User: The target is acyl-coenzyme A thioesterase 13 from Trebouxiophyceae, or possibly one domain of it.
Target sequence: MGTPEAGKLFLEALTGSGLEDIDLDHAPNFDTVALHTIRDIKATDGRVTCVLPVEARVQNRYNTLHGGCIATLVDVVGSAALVTQSERSGVSLHMSVEYLRPALSGDDVFIDAQVVKVGGLIATINVDLTSMNTGALIAQGKHIKFLSSKDKGIPRTPLVKTRSKL
Starting minibinder, 79 residues: HELTPEQQAAIARLADAMSRFKEAAEPYDEGDASEEEEREFFSSQRDFQQAFDEFLAGPGNEELLDIFFDEQEDEDEDS

In silico complex, binder last:
């Protein structure tokens, strides 16, 4: 059963957002290392929004938000939006990103992922990235995922979830 | 749904790739897949992704996606 709470928890678990004392040297994957500074995660039915500050860790050599990070946001935040409506994990069939404007060092980027359709076999998600500083559209992504009733989830390296031991 | 021969061939390739992936996914999802079954899972996934992209690149094929997947879903759900 997909719920807004599940979508929010999915994104928090994957990125480590909201956790203190994350051990970045032992983070399980790129999603945590790159995206742990995501904040203001909000989920409703079919929609997840959040904010990424454009800090050095997510920048390219020109000091703008790295195109690979933008693609990761389309993938990851889009997947969280799907989780609000579906318990079936999916595999990516297609992901496209149109890069429209740079997000500059120091900008805050608003990510808005919305499910377009959850069919029996495929789901389509749109993800928009907007500069909170200027209102400009940074990028637009589309993610098409194949849903299988027999697929319990895509196996992957477990996320490191570090909590204070105090 | 009048299809050109090229569209018919692309749909057949997409359907074959989807079927291969669905079959390969069963032992993998159960968590006890052998190394060979694991390789088949990822190989079939890649082939499915490629067939999907090739289908999308064809003129007018994007409009057929909902029809194709809706028809496949109906066949899978019917008893």
């Amino acid at each position: 059963m997909g719920t807004p709470e599940a979508g929010k928890l999915f994104l928090e678990a994957l990125t480590g957002s909201g956790l203190e004392d994350i051990d970045l040297d032992h983070a399980p994957n790129f999603d945590t290392v790159a995206l742990h500074t995501i904040r203001d995660i909000k989920a409703t039915d079919g929609r997840v929004t959040c904010v990424l500050p454009v800090e050095a860790r997510v920048q390219n050599r020109y000091n703008t938000l790295h195109g690979g990070c933008i693609a990761t946001l389309v993938d990851v935040v889009g997947s969280a939006a799907l989780v609000t409506q579906s318990e079936r994990s999916g595999v990516s069939l297609h992901m496209s990103v149109e890069y429209l404007r740079p997000a500059l060092s120091g900008d805050d980027v608003f990510i808005d992922a919305q499910v377009v359709k959850v069919g029996g076999l495929i789901a389509t998600i749109n993800v928009d990235l907007t500069s909170m500083n200027t209102g400009a559209l940074i990028a637009q992504g589309k993610h098409i995922k194949f849903l299988s009733s027999k697929d319990k989830g895509i196996p992957r390296t477990p996320l490191v979830k570090t909590r204070s031991k105090l | 749904h009048e299809l050109t021969p090229e569209q018919q061939a692309a749909i057949a390739r997409l359907a074959d790739a989807m079927s291969r992936f669905k079959e390969a996914a069963e032992p993998y999802d159960e968590g006890d897949a052998s190394e060979e079954e694991e390789r088949e899972f990822f190989s079939s996934q890649r082939d499915f992704q490629q067939a999907f992209d090739e289908f999308l690149a064809g003129p007018g094929n994007e409009e057929l996606l909902d029809i194709f997947f809706d028809e496949q879903e109906d066949e899978d759900e019917d008893s």
Where does the binder sit?

Expert: It lays three helices over the target's strands and neighbouring loops. Every structure and effect on binding described here comes from computation, not experiment.

The target offers a hydrophobic surface of Val91, Leu93, Leu121, Ile122, Ile144 and Phe146, which the binder covers with Met18, Phe21, Phe48, Phe52 and Phe69. Around it, the target's His94 and the backbones of its Ser92 and Gly120 provide hydrogen bonds, while its Lys117 and Lys150 form salt bridges.

User: Call the best binder so far the parent. Do Phe48Leu and Glu73Ala together improve binding, or are they a liability?

Expert: They're a predicted liability, so the starting design remains the parent. Its Phe48, in helix 2, rests on target Leu93 and Phe146, while its Glu73, in helix 3, hydrogen-bonds to the backbone of target Gly120. Both side chains shrink, but the variant has no reliable placement to show which loss matters.

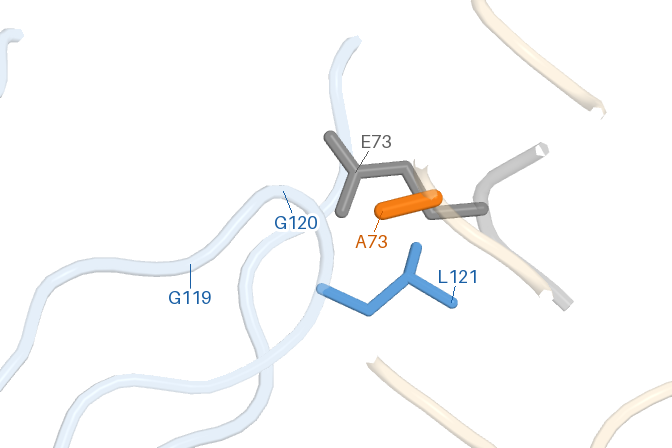
Glu73Ala overlaid on the parent's pose near target Gly119, Gly120 and Leu121, with the old side chain gray, the new one orange and target residues blue. Each close-up shows one of several predicted models, with close polar atoms joined by dashes; some don't hold up in repeat predictions, and the text doesn't count them.

User: Summarise the binding consequence of the variant with Glu26His, Gln49Ile, Phe69Tyr and Asp70Glu.

Expert: Reduced binding is predicted, with an uncertain pose, and the parent stays. The binder gives up the charge pairing Glu26 with target Lys150 and the amide linking Gln49 to the target's Ser92 backbone. Tyr69 brings a hydroxyl to a hydrophobic contact, and Glu70 lengthens the partner of target Lys117. Any of these could contribute.

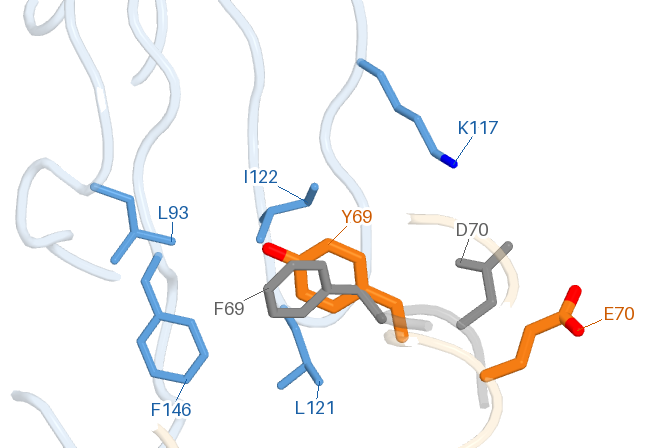
Phe69Tyr and Asp70Glu overlaid on the parent's pose, with target Lys117, Leu121, Ile122 and Phe146.

User: Does the binder bind the target better with Asp29Glu and Glu73Ala?

Expert: Yes, it's predicted to, and this variant becomes the parent. In helix 1, Asp29 sits near the like-charged target Asp151, whereas the longer Glu29 lies against target Lys152, plausibly easing repulsion. Binder Ala73 loses the hydrogen bond but still touches target Gly120 and Leu121. Neither change is isolated, though the earlier setback now looks more attributable to Phe48Leu.

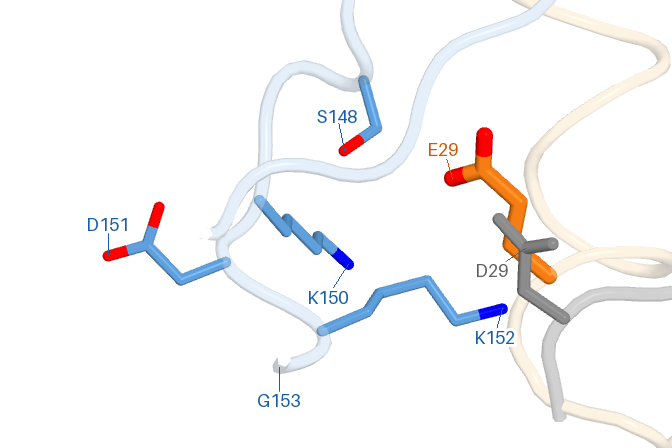
Asp29Glu beside target Lys150, Asp151 and Lys152.

User: Does binding survive Phe41Tyr and Asp53Asn intact?

Expert: Yes, and predicted binding improves, so both helix 2 changes carry forward. Asn53 keeps the hydrogen bond to target His94 and adds one to the backbone of target Leu93, perhaps because an amide can donate as well as accept. Tyr41 grazes target Val91, where Phe41 has no steady contact, and binder Phe21 loses touch with that valine.

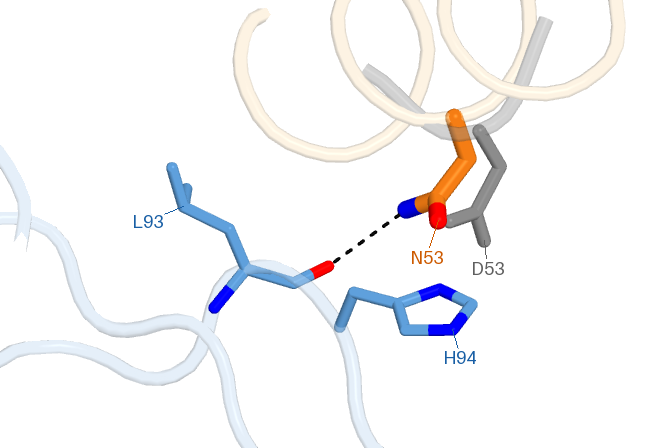
Asp53Asn with target Leu93 and His94.

User: Is Phe48Leu with Gln49Arg neutral as far as binding goes?

Expert: No, it's predicted to be detrimental, and neither change is kept. Leu48 still meets target Leu93 and Phe146, and Arg49 preserves the bond to the target's Ser92 backbone. Elsewhere, binder Phe69 loses target Ile122 and Phe146, and binder Glu29 loses target Lys152, suggesting that the changes loosen packing beyond their own positions.

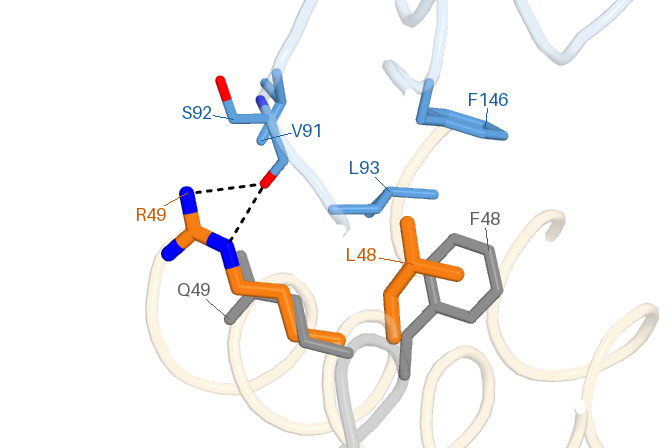
Gln49Arg and Phe48Leu with target Val91, Ser92, Leu93 and Phe146.

User: Do Glu29Ala and Phe48Ile help binding, or hurt it?

Expert: They hurt predicted binding badly, and the parent stands. No dependable pose emerges. Alanine probably cannot reach target Lys152 as Glu29 does, and branched isoleucine may be a poor substitute for a flat ring against target Leu93 and Phe146.

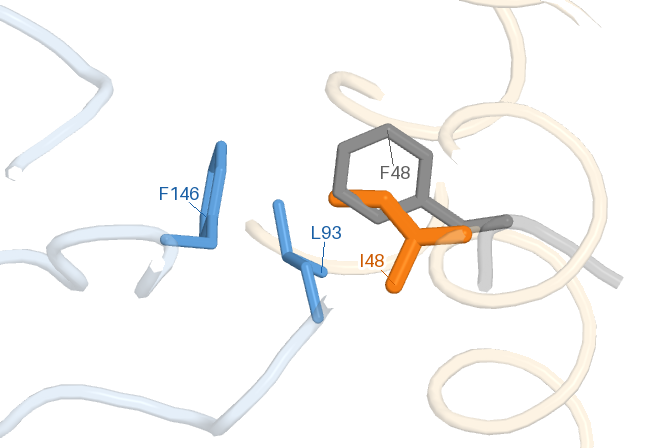
Phe48Ile with target Leu93 and Phe146.

User: Sum up what Phe21Met and Asn53Tyr do to binding.

Expert: Predicted binding falls sharply, so both are dropped. In the parent, Phe21 in helix 1 touches target Phe146, and Asn53 hydrogen-bonds to target Leu93 and His94. Methionine removes an aromatic ring, and tyrosine may be too bulky to reproduce the amide's bonds, but the variant cannot be placed well enough to tell.

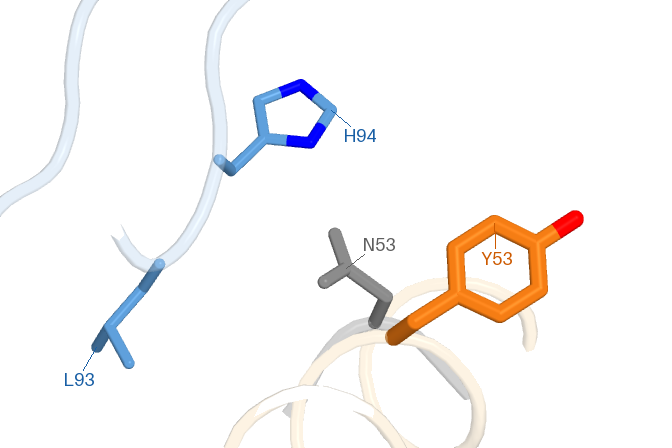
Asn53Tyr with target Leu93 and His94.

User: Is binding any better with Leu56Ala and Phe69Leu?

Expert: No, it's predicted to be far worse, and the parent is unchanged. Binder Leu56 leans on target His94, while binder Phe69 spans target Leu121, Ile122 and Phe146 from helix 3. The new contacts are unresolved, but trimming both side chains presumably leaves less surface buried.

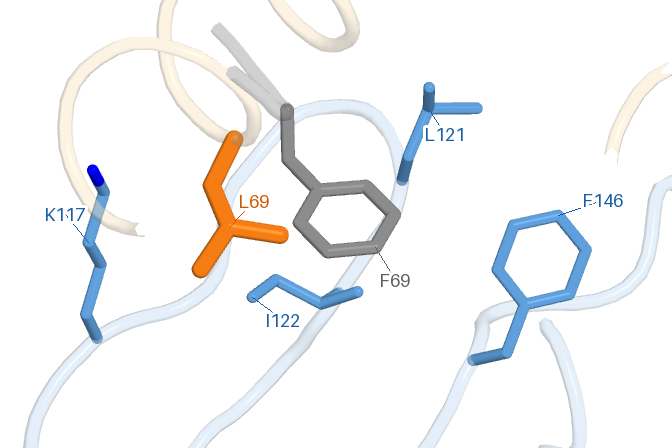
Phe69Leu overlaid on the parent's pose, with target Lys117, Leu121, Ile122 and Phe146.

User: Does binding withstand Phe21Trp, Tyr28Phe, Asn53Pro and Glu62Gln?

Expert: No, modelled binding weakens greatly, with no trustworthy pose, and none is kept. Proline removes Asn53's hydrogen-bonding amide and may distort helix 2. Tryptophan could crowd target Phe146, and Gln62 cannot make the parent's salt bridge to target Lys142. Binder Tyr28 has no steady target contact to lose.

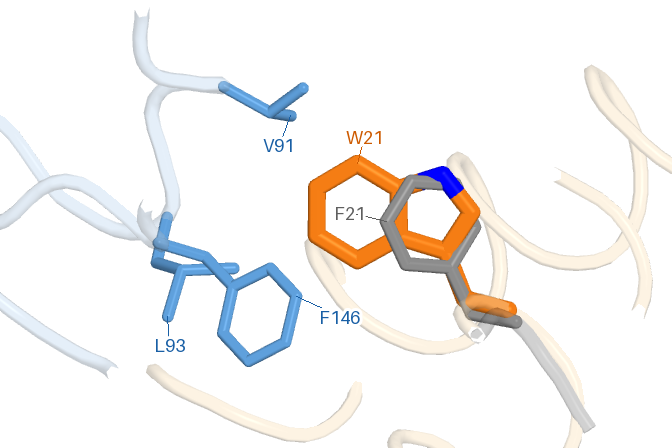
Phe21Trp overlaid on the parent's pose, with target Val91, Leu93 and Phe146.

User: Are Ala10Gly, Ala25Glu, Gln45Leu and Asp74Glu neutral for binding?

Expert: No, together they're predicted to be beneficial, making this the new parent. Glu25 reaches from helix 1 to target Ser148, a contact alanine lacks. In helix 2, Leu45 replaces a polar side chain against target Val91, plausibly a better hydrophobic match, and binder Phe21 regains that valine. Binder positions 10 and 74 have no steady target contact before or after. The credit belongs to the set.

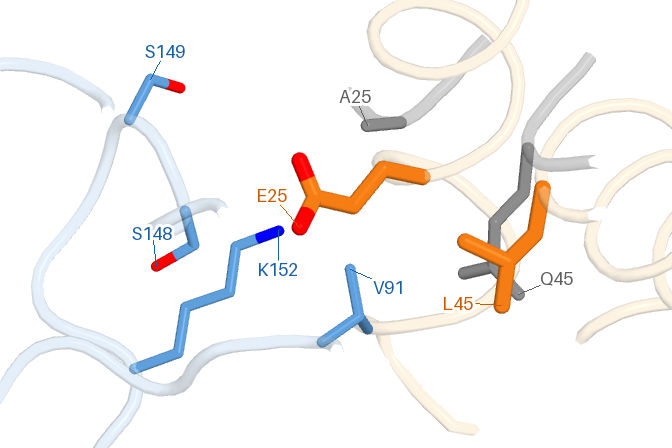
Gln45Leu and Ala25Glu with target Val91, Ser148, Ser149 and Lys152.

User: Is Ser34Thr with Phe48Leu an improvement or a liability?

Expert: It's a liability in the prediction, so the parent stays. Binder position 34 lies in a loop, and neither residue there steadily touches the target. Leu48 retains target Leu93 and Phe146, but binder Lys22 comes off that phenylalanine. Losing the ring is the likelier cause.

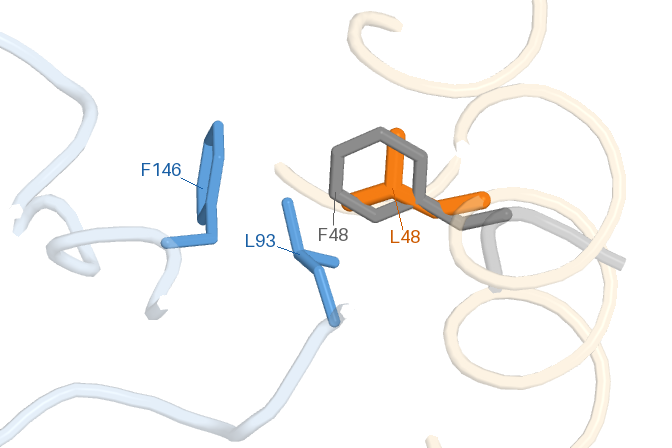
Phe48Leu beside target Leu93 and Phe146.

User: What is the binding consequence of Phe48Leu with Asp76Ala?

Expert: Computed binding is reduced, and the variant is set aside. Ala76 loses a faint contact with target Leu121. Leu48 keeps its partners, yet binder Phe69 loses target Ile122 and Phe146. A hydrogen bond from binder Glu25 to target Ser148 and a salt bridge from binder Asp66 to target Lys117 appear without making up the difference. Phe48 seems to support its neighbours' packing in a way leucine cannot.

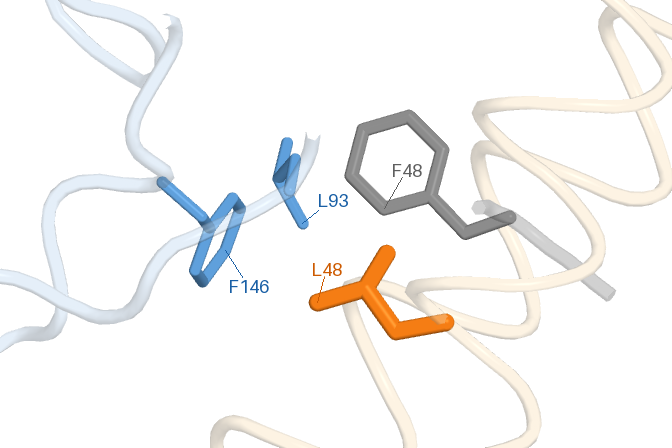
Phe48Leu facing target Leu93 and Phe146.

User: Does the binder hold the target better with Lys22Met and Glu29Leu?

Expert: No, predicted binding is about the same, and the parent is retained. Met22 lies on target Phe146 as lysine does, suggesting that this contact uses the side chain's nonpolar length more than its charge. Leu29 trades target Lys152 for target Lys150.

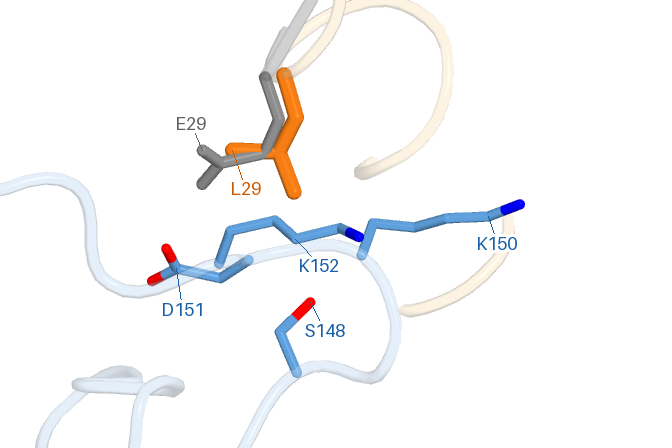
Glu29Leu with target Ser148, Lys150, Asp151 and Lys152.

User: Does binding come through Met18Val and Phe69Leu intact?

Expert: No, it's expected to weaken severely, so neither carries forward. The shorter Val18 in helix 1 no longer reaches target Phe146. Leu69 also loses it, while keeping target Leu121 and Ile122. Binder Lys22 leaves the same ring and binder Phe21 leaves target Val91, although binder Glu29 gains target Lys150. Uncovering the target's Phe146 is a likely explanation.

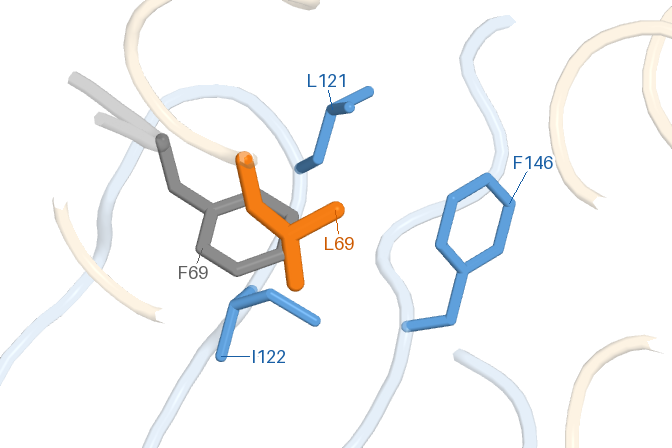
Phe69Leu with target Leu121, Ile122 and Phe146.

User: Is Glu62Arg with Asp76Glu neutral as far as binding goes?

Expert: Yes, it's neutral as modelled, and the parent stays. In helix 3, Arg62 replaces the salt bridge to target Lys142 with a like-charge approach, but hydrogen-bonds to target Thr124. Glu76 brushes target Leu121, as aspartate does. Binder Glu25, Tyr28 and Glu29 gain contacts with target Ser148, Lys152 and Lys150 respectively, which may offset the lost bridge.

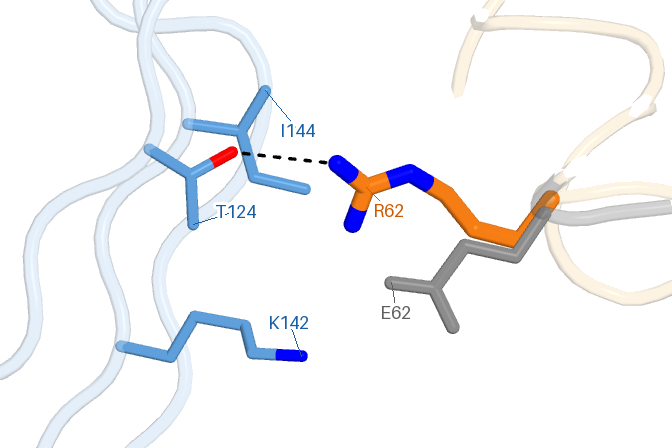
Glu62Arg with target Thr124, Lys142 and Ile144.

User: Do Phe21Leu, Lys22Ile, Gln49Leu and Phe52Trp improve binding, or are they a liability?

Expert: They're a large predicted liability and are discarded. The first two alter side chains lying on target Phe146, and Leu49 cannot reproduce glutamine's bond to the target's Ser92 backbone. Tryptophan may overfill the space Phe52 occupies against target Leu93, His94 and Ile144. Without a credible pose, these remain possibilities.

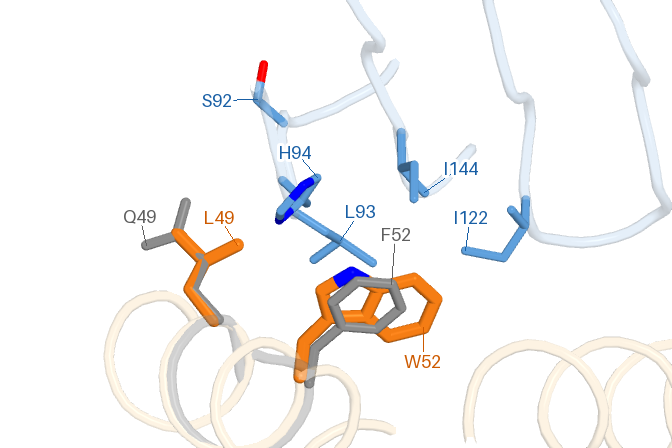
Phe52Trp and Gln49Leu overlaid on the parent's pose, with target Ser92, Leu93, His94 and Ile144.

User: Summarise the effect of Glu26Gln and Glu29Gln on binding.

Expert: Predicted binding is essentially unaltered, so the parent remains, although the variant's pose shifts. Gln26 loses a marginal contact with target Lys152, and Gln29 exchanges that lysine for a hydrogen bond to target Ser148. These helix 1 charges appear dispensable.

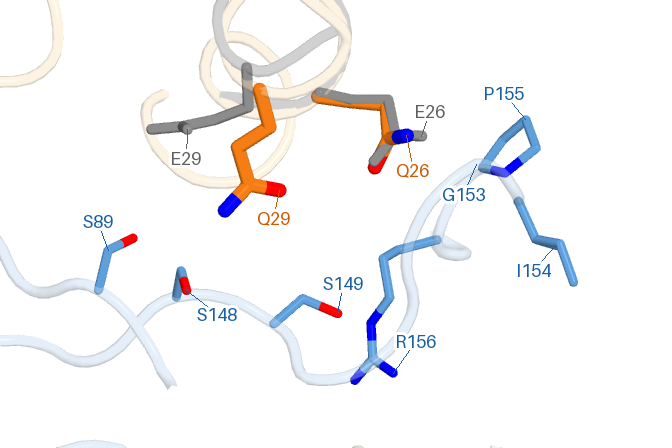
Glu29Gln and Glu26Gln, with the parent overlaid on the new pose, near target Ser148, Ser149, Gly153 and Ile154.

User: Which design is best overall?

Expert: It's the one carrying Asp29Glu and Glu73Ala, then Phe41Tyr and Asp53Asn, then Ala10Gly, Ala25Glu, Gln45Leu and Asp74Glu. Its predicted binding is far better than the starting design's, and its interface is confidently modelled.
Final sequence: HELTPEQQAGIARLADAMSRFKEAEEPYEEGDASEEEEREYFSSLRDFQQAFNEFLAGPGNEELLDIFFDEQAEEDEDS

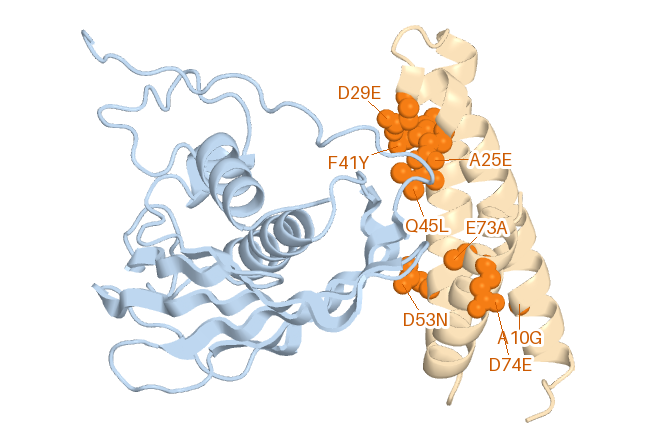
The final complex, with the target pale blue, the binder pale orange and side chains that differ from the start as orange spheres.

User: What does this target want from a binder?

Expert: The predictions favor broad hydrophobic coverage around target Phe146, supplied by binder Met18, Phe21, Phe48 and Phe69, with a long side chain such as lysine or methionine at position 22. Binder Phe52 covers target Leu93 and Ile144, Leu45 meets target Val91, and Leu56 flanks target His94.

They also favor amides along the target's strand from Ser92 to His94, where binder Gln49 and Asn53 make backbone hydrogen bonds. The rim looks more forgiving. Binder Glu25 meets target Ser148, and a small Ala73 suffices beside target Gly120. Binder position 29 accommodates glutamate, glutamine or leucine. Binder Asp70 and Glu62 pair with target Lys117 and Lys142, though the latter bridge appears replaceable.

The predictions argue against shrinking the binder's Phe48 or Phe69, even when the replacement keeps the same neighbours. Shortening its Met18 or Leu56, replacing Phe21, enlarging Phe52, or putting tyrosine or proline at position 53 also looks risky, although all of these changes appear only in combination with others.